# Side-chain changes in a nanobody against a YARHG domain-containing protein

A tyrosine projecting from a helix marked the site studied on the target, a YARHG domain-containing protein from Phyllobacteriaceae. In the starting complex, this one residue met the nanobody's framework and all three of its complementarity-determining regions (CDRs). All structures were modelled, and every effect on binding is a prediction drawn from them, not a measurement.

Target sequence: MNQFTKANLRQLSCENLWYVRNSIFAENGYCFRTKRAQSYFDNAGCWVSDQAQVKLSLIERQNVGSIVQVEGERGCPK

Starting nanobody: QVQLQESGGGLVQAGGSLRLSCAASGSIESNGVAGWYRQAPGKQREFVAISFLGFTVYAGSVKGRFTISRDNAKNTVYLQMNSLEPEDTAVYYCNVRQSGGSYWGQGTQVTVSA

Here is the predicted structure of the unmutated complex.
Amino acid sequence: MNQFTKANLRQLSCENLWYVRNSIFAENGYCFRTKRAQSYFDNAGCWVSDQAQVKLSLIERQNVGSIVQVEGERGCPK
Amino acid sequence: QVQLQESGGGLVQAGGSLRLSCAASGSIESNGVAGWYRQAPGKQREFVAISFLGFTVYAGSVKGRFTISRDNAKNTVYLQMNSLEPEDTAVYYCNVRQSGGSYWGQGTQVTVSA
């Protein structure tokens, strides 16, 4: 997975920023708790129930951080 | 407003390869998120892969074997599936998320025989 640029992330809608961020957690075994997330990521085979305990690579942590920052800049709904 | 049609499914022996295509009836926006999902009989639909702005994310079960790509000039999304296993047997659905909402194809069957 390559490092995302904030310039590219700023082209995404709030919905797509949320979707991409959660796909990174889905790739890394997170067990989603909200109905919205479960409608896209079915929890089959998930193994981590605490988001803080999800093991992300350095690049993945940077990418999640950049997405969260862009979501904040745009006032995306939580 | 965008119709998606998958093709390229079929029967293949384990260890084989298939390339799925998803033709869109209109533009796939450069900032759109294209993806593939699959649903095996009796199971919920499962995330497979997404592509956006030159980036990709894969489900762990397909990482290293499947490659998503897209050609926005041709309004087409691809899934190259290598080293296929019987567990990959499913209906594969194309999805595009962009202005106007989330759009789904009708699916293409992939069957992997032992």

Numbering is sequential along each chain and follows no antibody scheme. The target's tyrosine, Tyr19, lay against binder Val33, Ile50 and Arg97 and formed a hydrogen bond with binder Tyr37. Nearby, the binder's Phe52, Leu53 and Phe55 covered the target's N-terminal region, including Phe4, Asn8 and Leu12. A script chose the changes, and each candidate was built on the best design so far and compared with it.

## CDR1 and CDR2 on the N-terminal part of the target

The first candidate, Ile50Pro in CDR2, lowered predicted affinity. The isoleucine had rested against target Tyr19, whereas the proline variant could not be placed reliably. Proline offers less nonpolar surface and lacks a backbone NH, so it may have disturbed both this contact and the local fold.

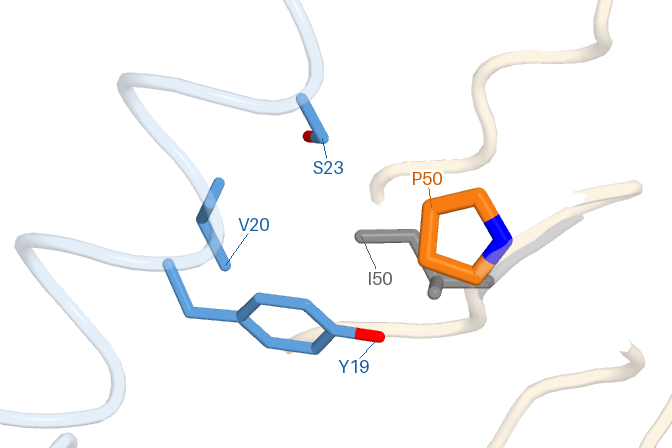
Ile50Pro laid onto the earlier pose, with the old side chain in gray, the new one in orange and target Tyr19, Val20 and Ser23 in blue. Dashes in these pictures mark polar contacts in a single prediction; the text follows the consensus of the predictions, so the two can differ.

Asn31His in CDR1 left predicted affinity essentially unchanged and was not kept. Histidine still touched target Gln11 but lost the asparagine's hydrogen bond to that residue's backbone. The pose shifted, giving binder Tyr37 a hydrogen bond to target Asn16 and bringing binder Phe47 against target Tyr19 and Tyr40, which may have offset the loss.

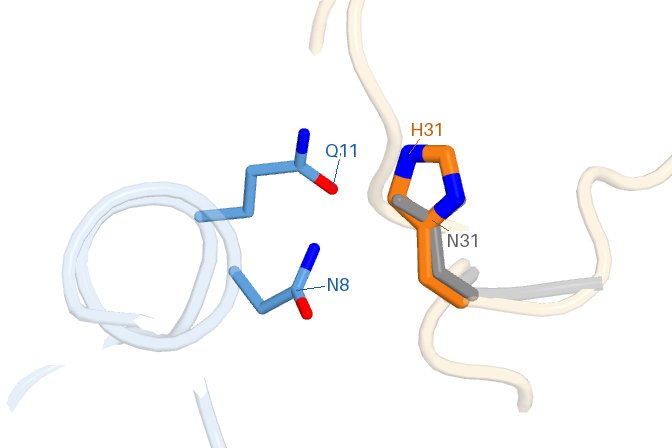
Asn31His beside target Asn8 and Gln11, with the old binder laid onto the new pose.

With Phe52Tyr in CDR2, the nanobody was expected to be a weaker binder. The phenylalanine had sat among target Phe4, Leu12 and Val20, and no dependable pose emerged for its replacement. A hydroxyl is costly to bury without a polar partner, a plausible problem in this hydrophobic patch.

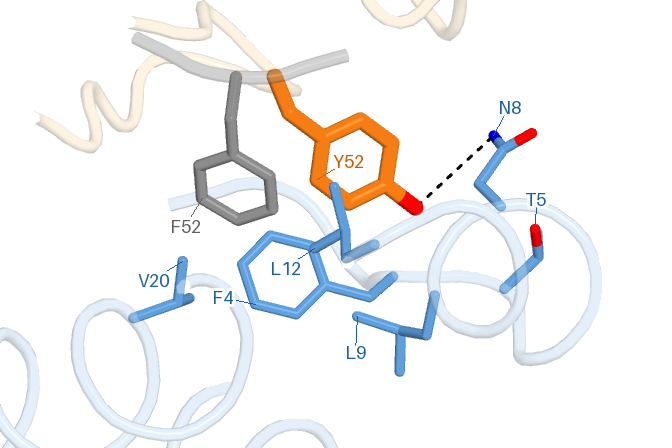
Phe52Tyr with target Phe4, Thr5, Asn8, Leu9, Leu12 and Val20.

Leu53His, at the next position, also reduced predicted affinity. Leucine had lain across target Asn8, Gln11 and Leu12, while the variant's placement was uncertain. The polar imidazole was probably a poorer partner for Leu12 and the carbon portions of its neighbours.

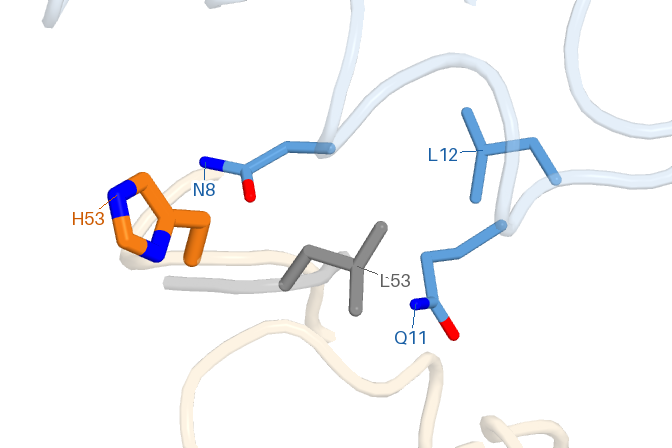
Leu53His next to target Asn8, Gln11 and Leu12.

For Leu53Val, predicted affinity stayed about level. Valine reached the same target residues, and its backbone formed a hydrogen bond with Asn8. A smaller hydrophobic side chain thus appeared tolerable, but the starting sequence remained the best design so far.

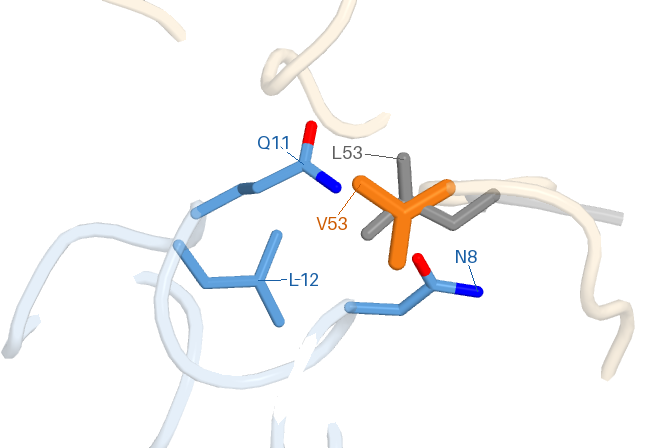
Leu53Val with target Asn8, Gln11 and Leu12.

The next candidate combined Asn31Asp with Phe55Tyr, and predicted affinity rose sharply. Binder Asp31 lost the hydrogen bond to the backbone of target Gln11 and only grazed Gln11, Leu12 and Asn16. At position 55, phenylalanine had contacted target Asn2, Gln3, Phe4 and Asn8. Tyrosine stayed against Phe4 and Asn8 and added hydrogen bonds to Asn8 and the backbone of Thr5. These bonds offer an attractive explanation, although neither change was tested alone. Both were carried forward.

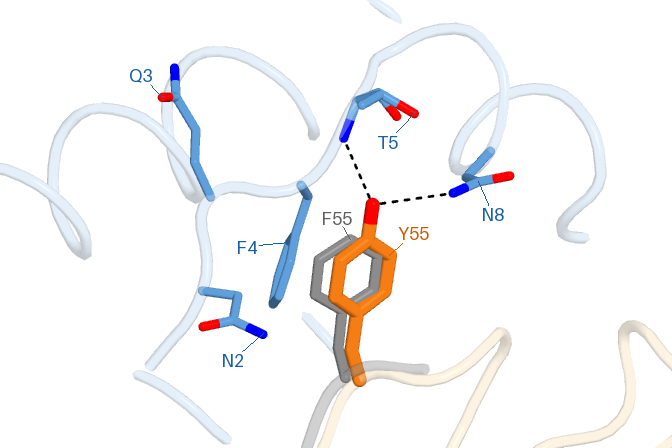
Phe55Tyr with target Asn2, Gln3, Phe4, Thr5 and Asn8.

## The surface from target Phe4 to Tyr19 and Tyr40

Val33Phe in CDR1, together with Phe52Glu, caused a large fall in predicted affinity. The valine had fitted against target Asn16 and Tyr19, and the phenylalanine against target Phe4, Leu12 and Val20. The variant had no trustworthy pose. Crowding at position 33, a charge in the hydrophobic patch, or both could have been responsible.

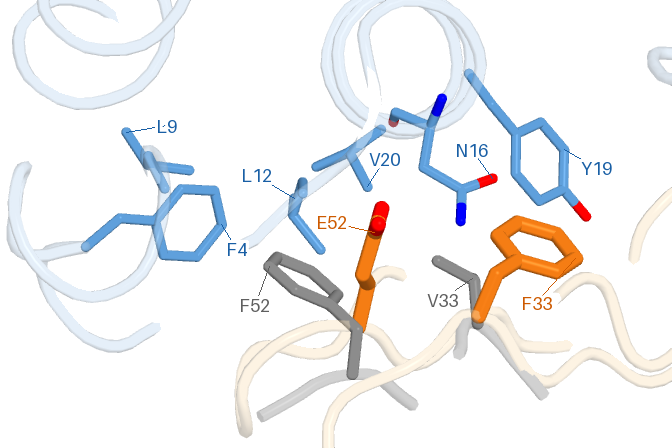
Val33Phe and Phe52Glu laid onto the earlier pose, with target Phe4, Leu12, Asn16, Tyr19 and Val20.

A candidate carrying Ile50Phe and Leu53Tyr was expected to be a much weaker binder. Binder Ile50 had been touching target Tyr19 and Val20, and binder Leu53 had covered target Asn8, Gln11 and Leu12. With rings at both positions, the modelled complex became unreliable. Added bulk may have interfered, but the effects could not be separated.

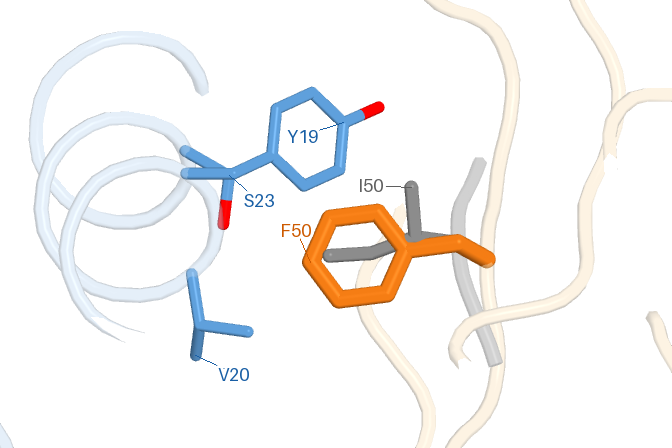
Ile50Phe beside target Tyr19, Val20 and Ser23.

Tyr55Ile lowered predicted affinity steeply. The ring's contacts with target Phe4 and Asn8 disappeared, along with the hydrogen bonds to Thr5 and Asn8. The nanobody adopted a different pose, with the isoleucine against target Arg61 and Val64, suggesting that the tyrosine had helped to fix its orientation.

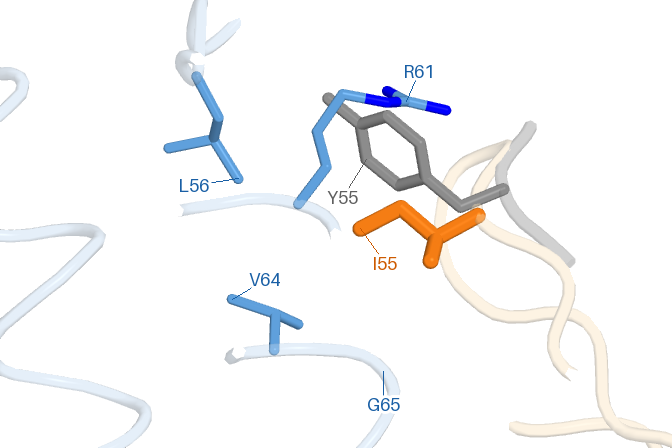
Tyr55Ile with target Leu56, Arg61, Val64 and Gly65, the old binder laid onto the new pose.

In CDR3, Arg97Ser made predicted affinity fall. Arginine had formed a salt bridge with target Glu15, lain against Tyr19 and Tyr40, and hydrogen-bonded to Tyr40 and, through its backbone, to Asn16. Serine made no consistent target contact, and the pose changed. It presumably lacked the reach and charge needed here.

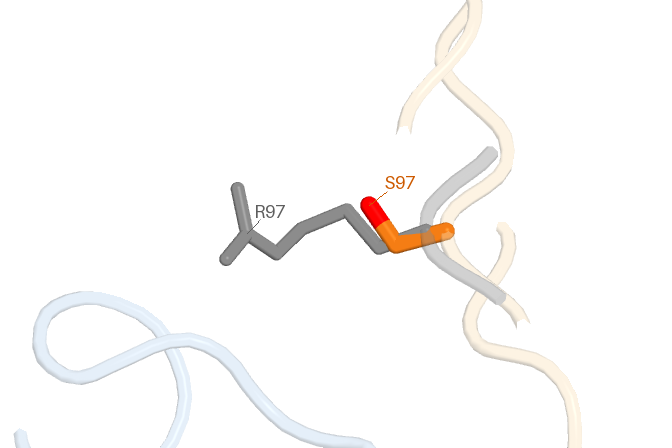
Arg97Ser with the old binder laid onto the new pose and no target residue near enough to be drawn.

The Val33Leu candidate was expected to bind more weakly. Leucine kept valine's contacts with target Asn16 and Tyr19 and also reached Val20, but binder Arg97 lost its hydrogen bond to target Tyr40. The larger side chain may have gained contact at the expense of its neighbour's fit.

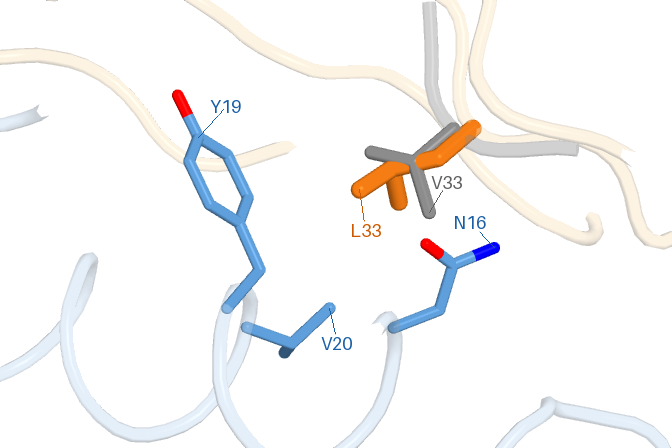
Val33Leu with target Asn16, Tyr19 and Val20.

After Tyr55Leu, predicted affinity dropped far below that of the best design so far. No well-defined pose replaced the one in which tyrosine met target Phe4, Thr5 and Asn8. Like isoleucine, leucine has neither a ring nor a hydroxyl, so hydrophobicity alone seemed insufficient here.

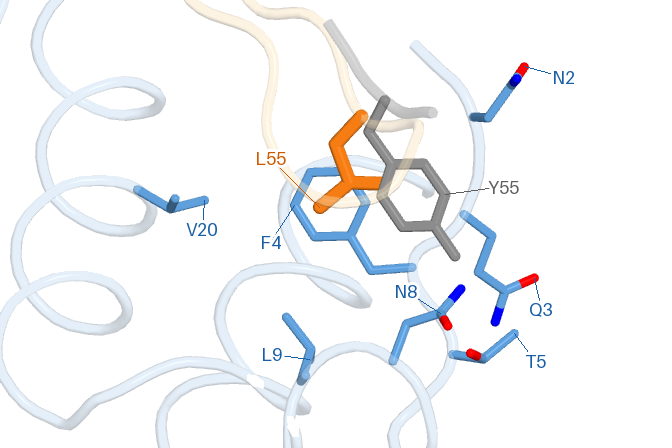
Tyr55Leu laid onto the earlier pose, near target Asn2, Gln3, Phe4, Thr5 and Asn8.

Pairing Val33Ile with Leu53Gly greatly reduced predicted affinity. The original residues had touched target Asn16 and Tyr19 from position 33, and target Asn8, Gln11 and Leu12 from position 53. The new contacts could not be established. Isoleucine added bulk, while glycine removed a side chain and may have loosened CDR2, and either could have contributed.

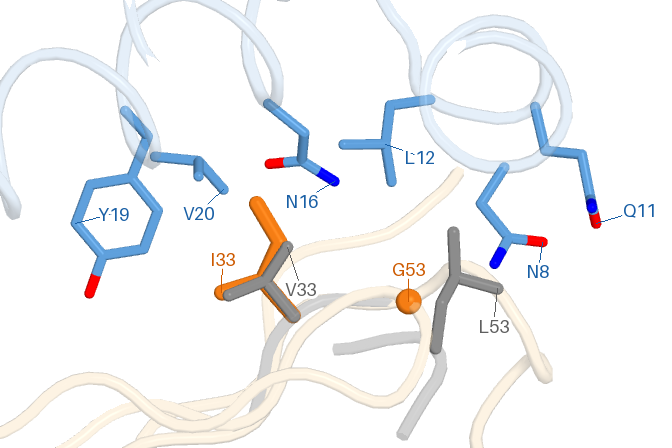
Val33Ile and Leu53Gly laid onto the earlier pose, with target Asn8, Gln11, Leu12, Asn16, Tyr19 and Val20.

Arg97Lys raised predicted affinity and was carried forward. Lysine preserved the salt bridge with target Glu15, the hydrogen bonds to Asn16 and Tyr40, and the contacts with Tyr19 and Tyr40. It also lay closely against Glu15. Its slimmer charged end may have fitted better, although such similar contacts explain the gain only partly.

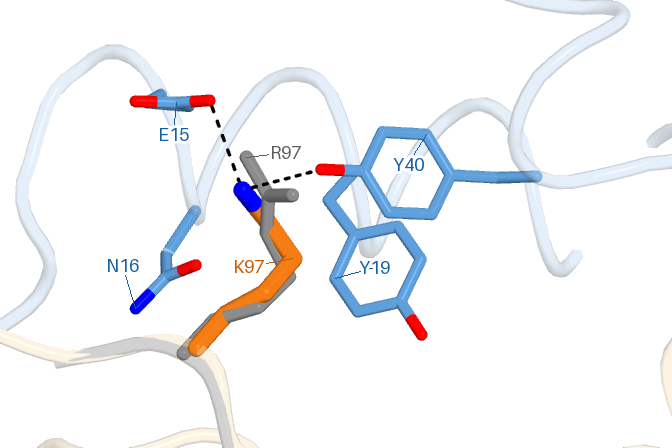
Arg97Lys among target Glu15, Asn16, Tyr19 and Tyr40.

## Contacts of CDR2 and CDR3

Tyr55Arg gave a candidate expected to bind far more weakly. In the best design so far, the tyrosine touched target Asn2, Phe4 and Asn8 and hydrogen-bonded to Asn8 and the Thr5 backbone. The variant's position on the target was unresolved. Arginine can donate hydrogen bonds, but its flexible, charged side chain probably could not stand in for a rigid ring.

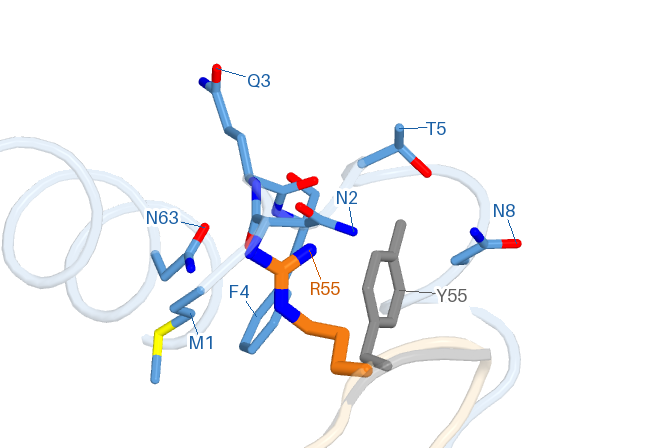
Tyr55Arg laid onto the earlier pose, near target Asn2, Phe4, Thr5 and Asn8.

With Ile50Ser, predicted affinity fell sharply. Isoleucine had spanned target Tyr19, Val20 and Ser23, and the serine variant yielded no convincing complex. A small polar residue would be expected to leave this largely nonpolar helical face poorly covered.

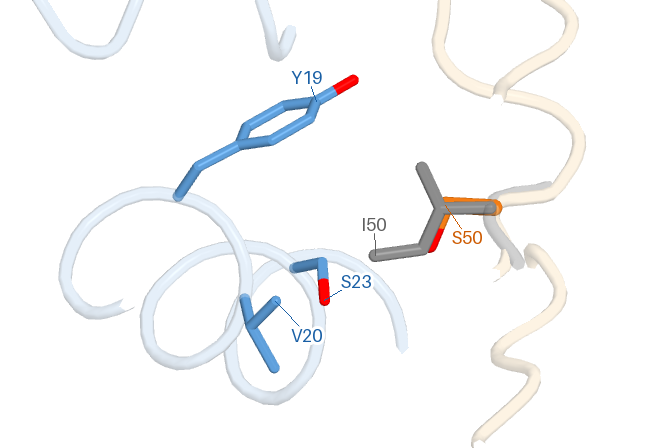
Ile50Ser laid onto the earlier pose, beside target Tyr19, Val20 and Ser23.

The Leu53Phe candidate was expected to be a stronger binder and became the best design so far. Phenylalanine met target Asn8, Gln11 and Leu12, just as leucine had, while the backbone of binder Phe47 gained a hydrogen bond to target Asp42. A broad nonpolar ring may have covered this surface more fully, without the polarity that histidine had brought.

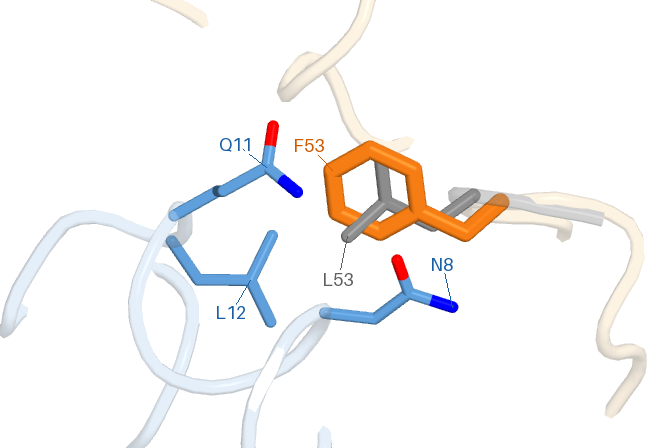
Leu53Phe with target Asn8, Gln11 and Leu12.

Phe52Ser brought a large loss of predicted affinity. The change removed the ring that had nestled among target Phe4, Leu12 and Val20, and the pose became uncertain. As with tyrosine at this position, the result suggested that the patch preferred a wholly nonpolar partner. Serine probably also left empty space.

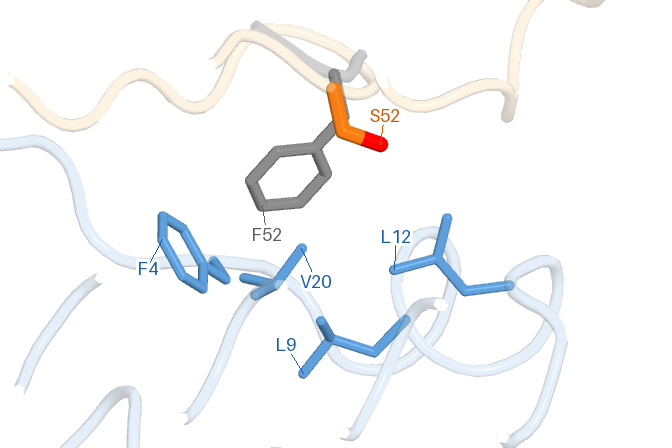
Phe52Ser laid onto the earlier pose, with target Phe4, Leu9, Leu12 and Val20.

With Lys97Phe, the nanobody was expected to be a far weaker binder. Lysine had paired with target Glu15, lain along Tyr19 and Tyr40, and bonded through its backbone to Asn16. The variant could not be positioned with confidence. Phenylalanine cannot form the salt bridge, and its rigid ring may have fitted poorly despite the neighbouring aromatic residues.

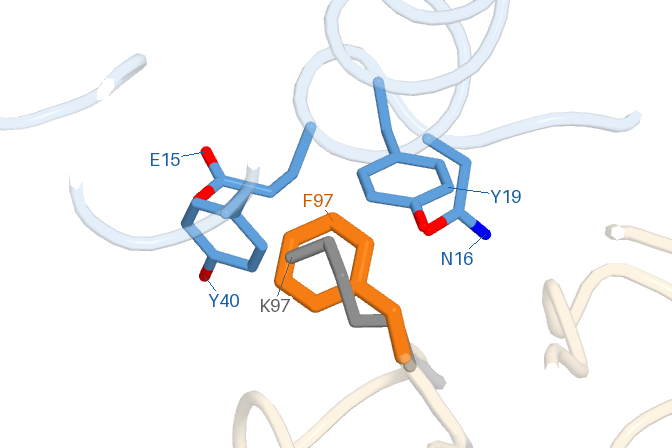
Lys97Phe with target Glu15, Asn16, Tyr19 and Tyr40.

## The whole interface

The best design overall carried Asn31Asp, Leu53Phe, Phe55Tyr and Arg97Lys. Its predicted affinity was far higher than that of the starting nanobody, and its interface was modelled with confidence.

Final nanobody: QVQLQESGGGLVQAGGSLRLSCAASGSIESDGVAGWYRQAPGKQREFVAISFFGYTVYAGSVKGRFTISRDNAKNTVYLQMNSLEPEDTAVYYCNVKQSGGSYWGQGTQVTVSA

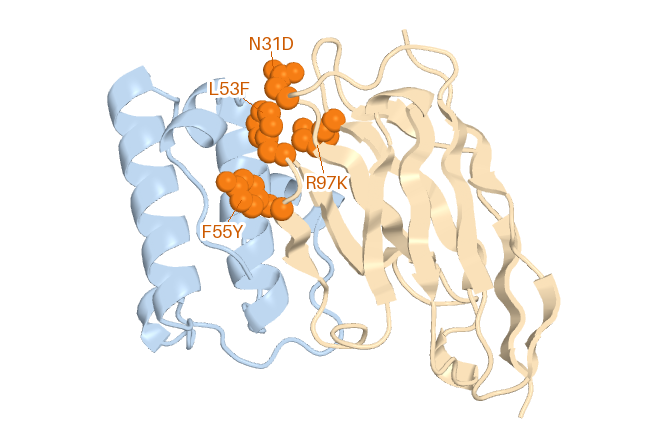
The final complex, with the target in pale blue, the binder in pale orange and the side chains that differ from the start as orange spheres.

Several supporting contacts were never varied. Binder Tyr37 hydrogen-bonded to target Tyr19, binder Arg45 bonded to the backbone of target Ser39, and binder Phe47 met target Phe41 and Asp42. Binder Val57 touched target Met1, Ser23 and Glu27, the last of which formed a salt bridge with binder Lys63. Binder Glu46 lay close to the like-charged target Asp42, a possible but untested liability.

For this target, the predictions favored a binder that presented hydrophobic CDR2 side chains: isoleucine at position 50 against target Tyr19 and Val20, phenylalanine at 52 among target Phe4, Leu12 and Val20, and a nonpolar residue at 53, where phenylalanine did best. At binder position 55 they favored tyrosine, which combined a ring against target Phe4 with hydrogen bonds to Thr5 and Asn8. At binder position 97 they favored a long, positively charged side chain, lysine over arginine, lying along target Tyr19 and Tyr40 and reaching Glu15. Binder position 33 did best with compact valine, while 31 showed no clear preference of its own. The changes to avoid, according to the predictions, were serine or proline at 50, polar groups at 52 or 53, extra bulk at 33, loss of the aromatic ring at 55 and loss of the positive charge at 97.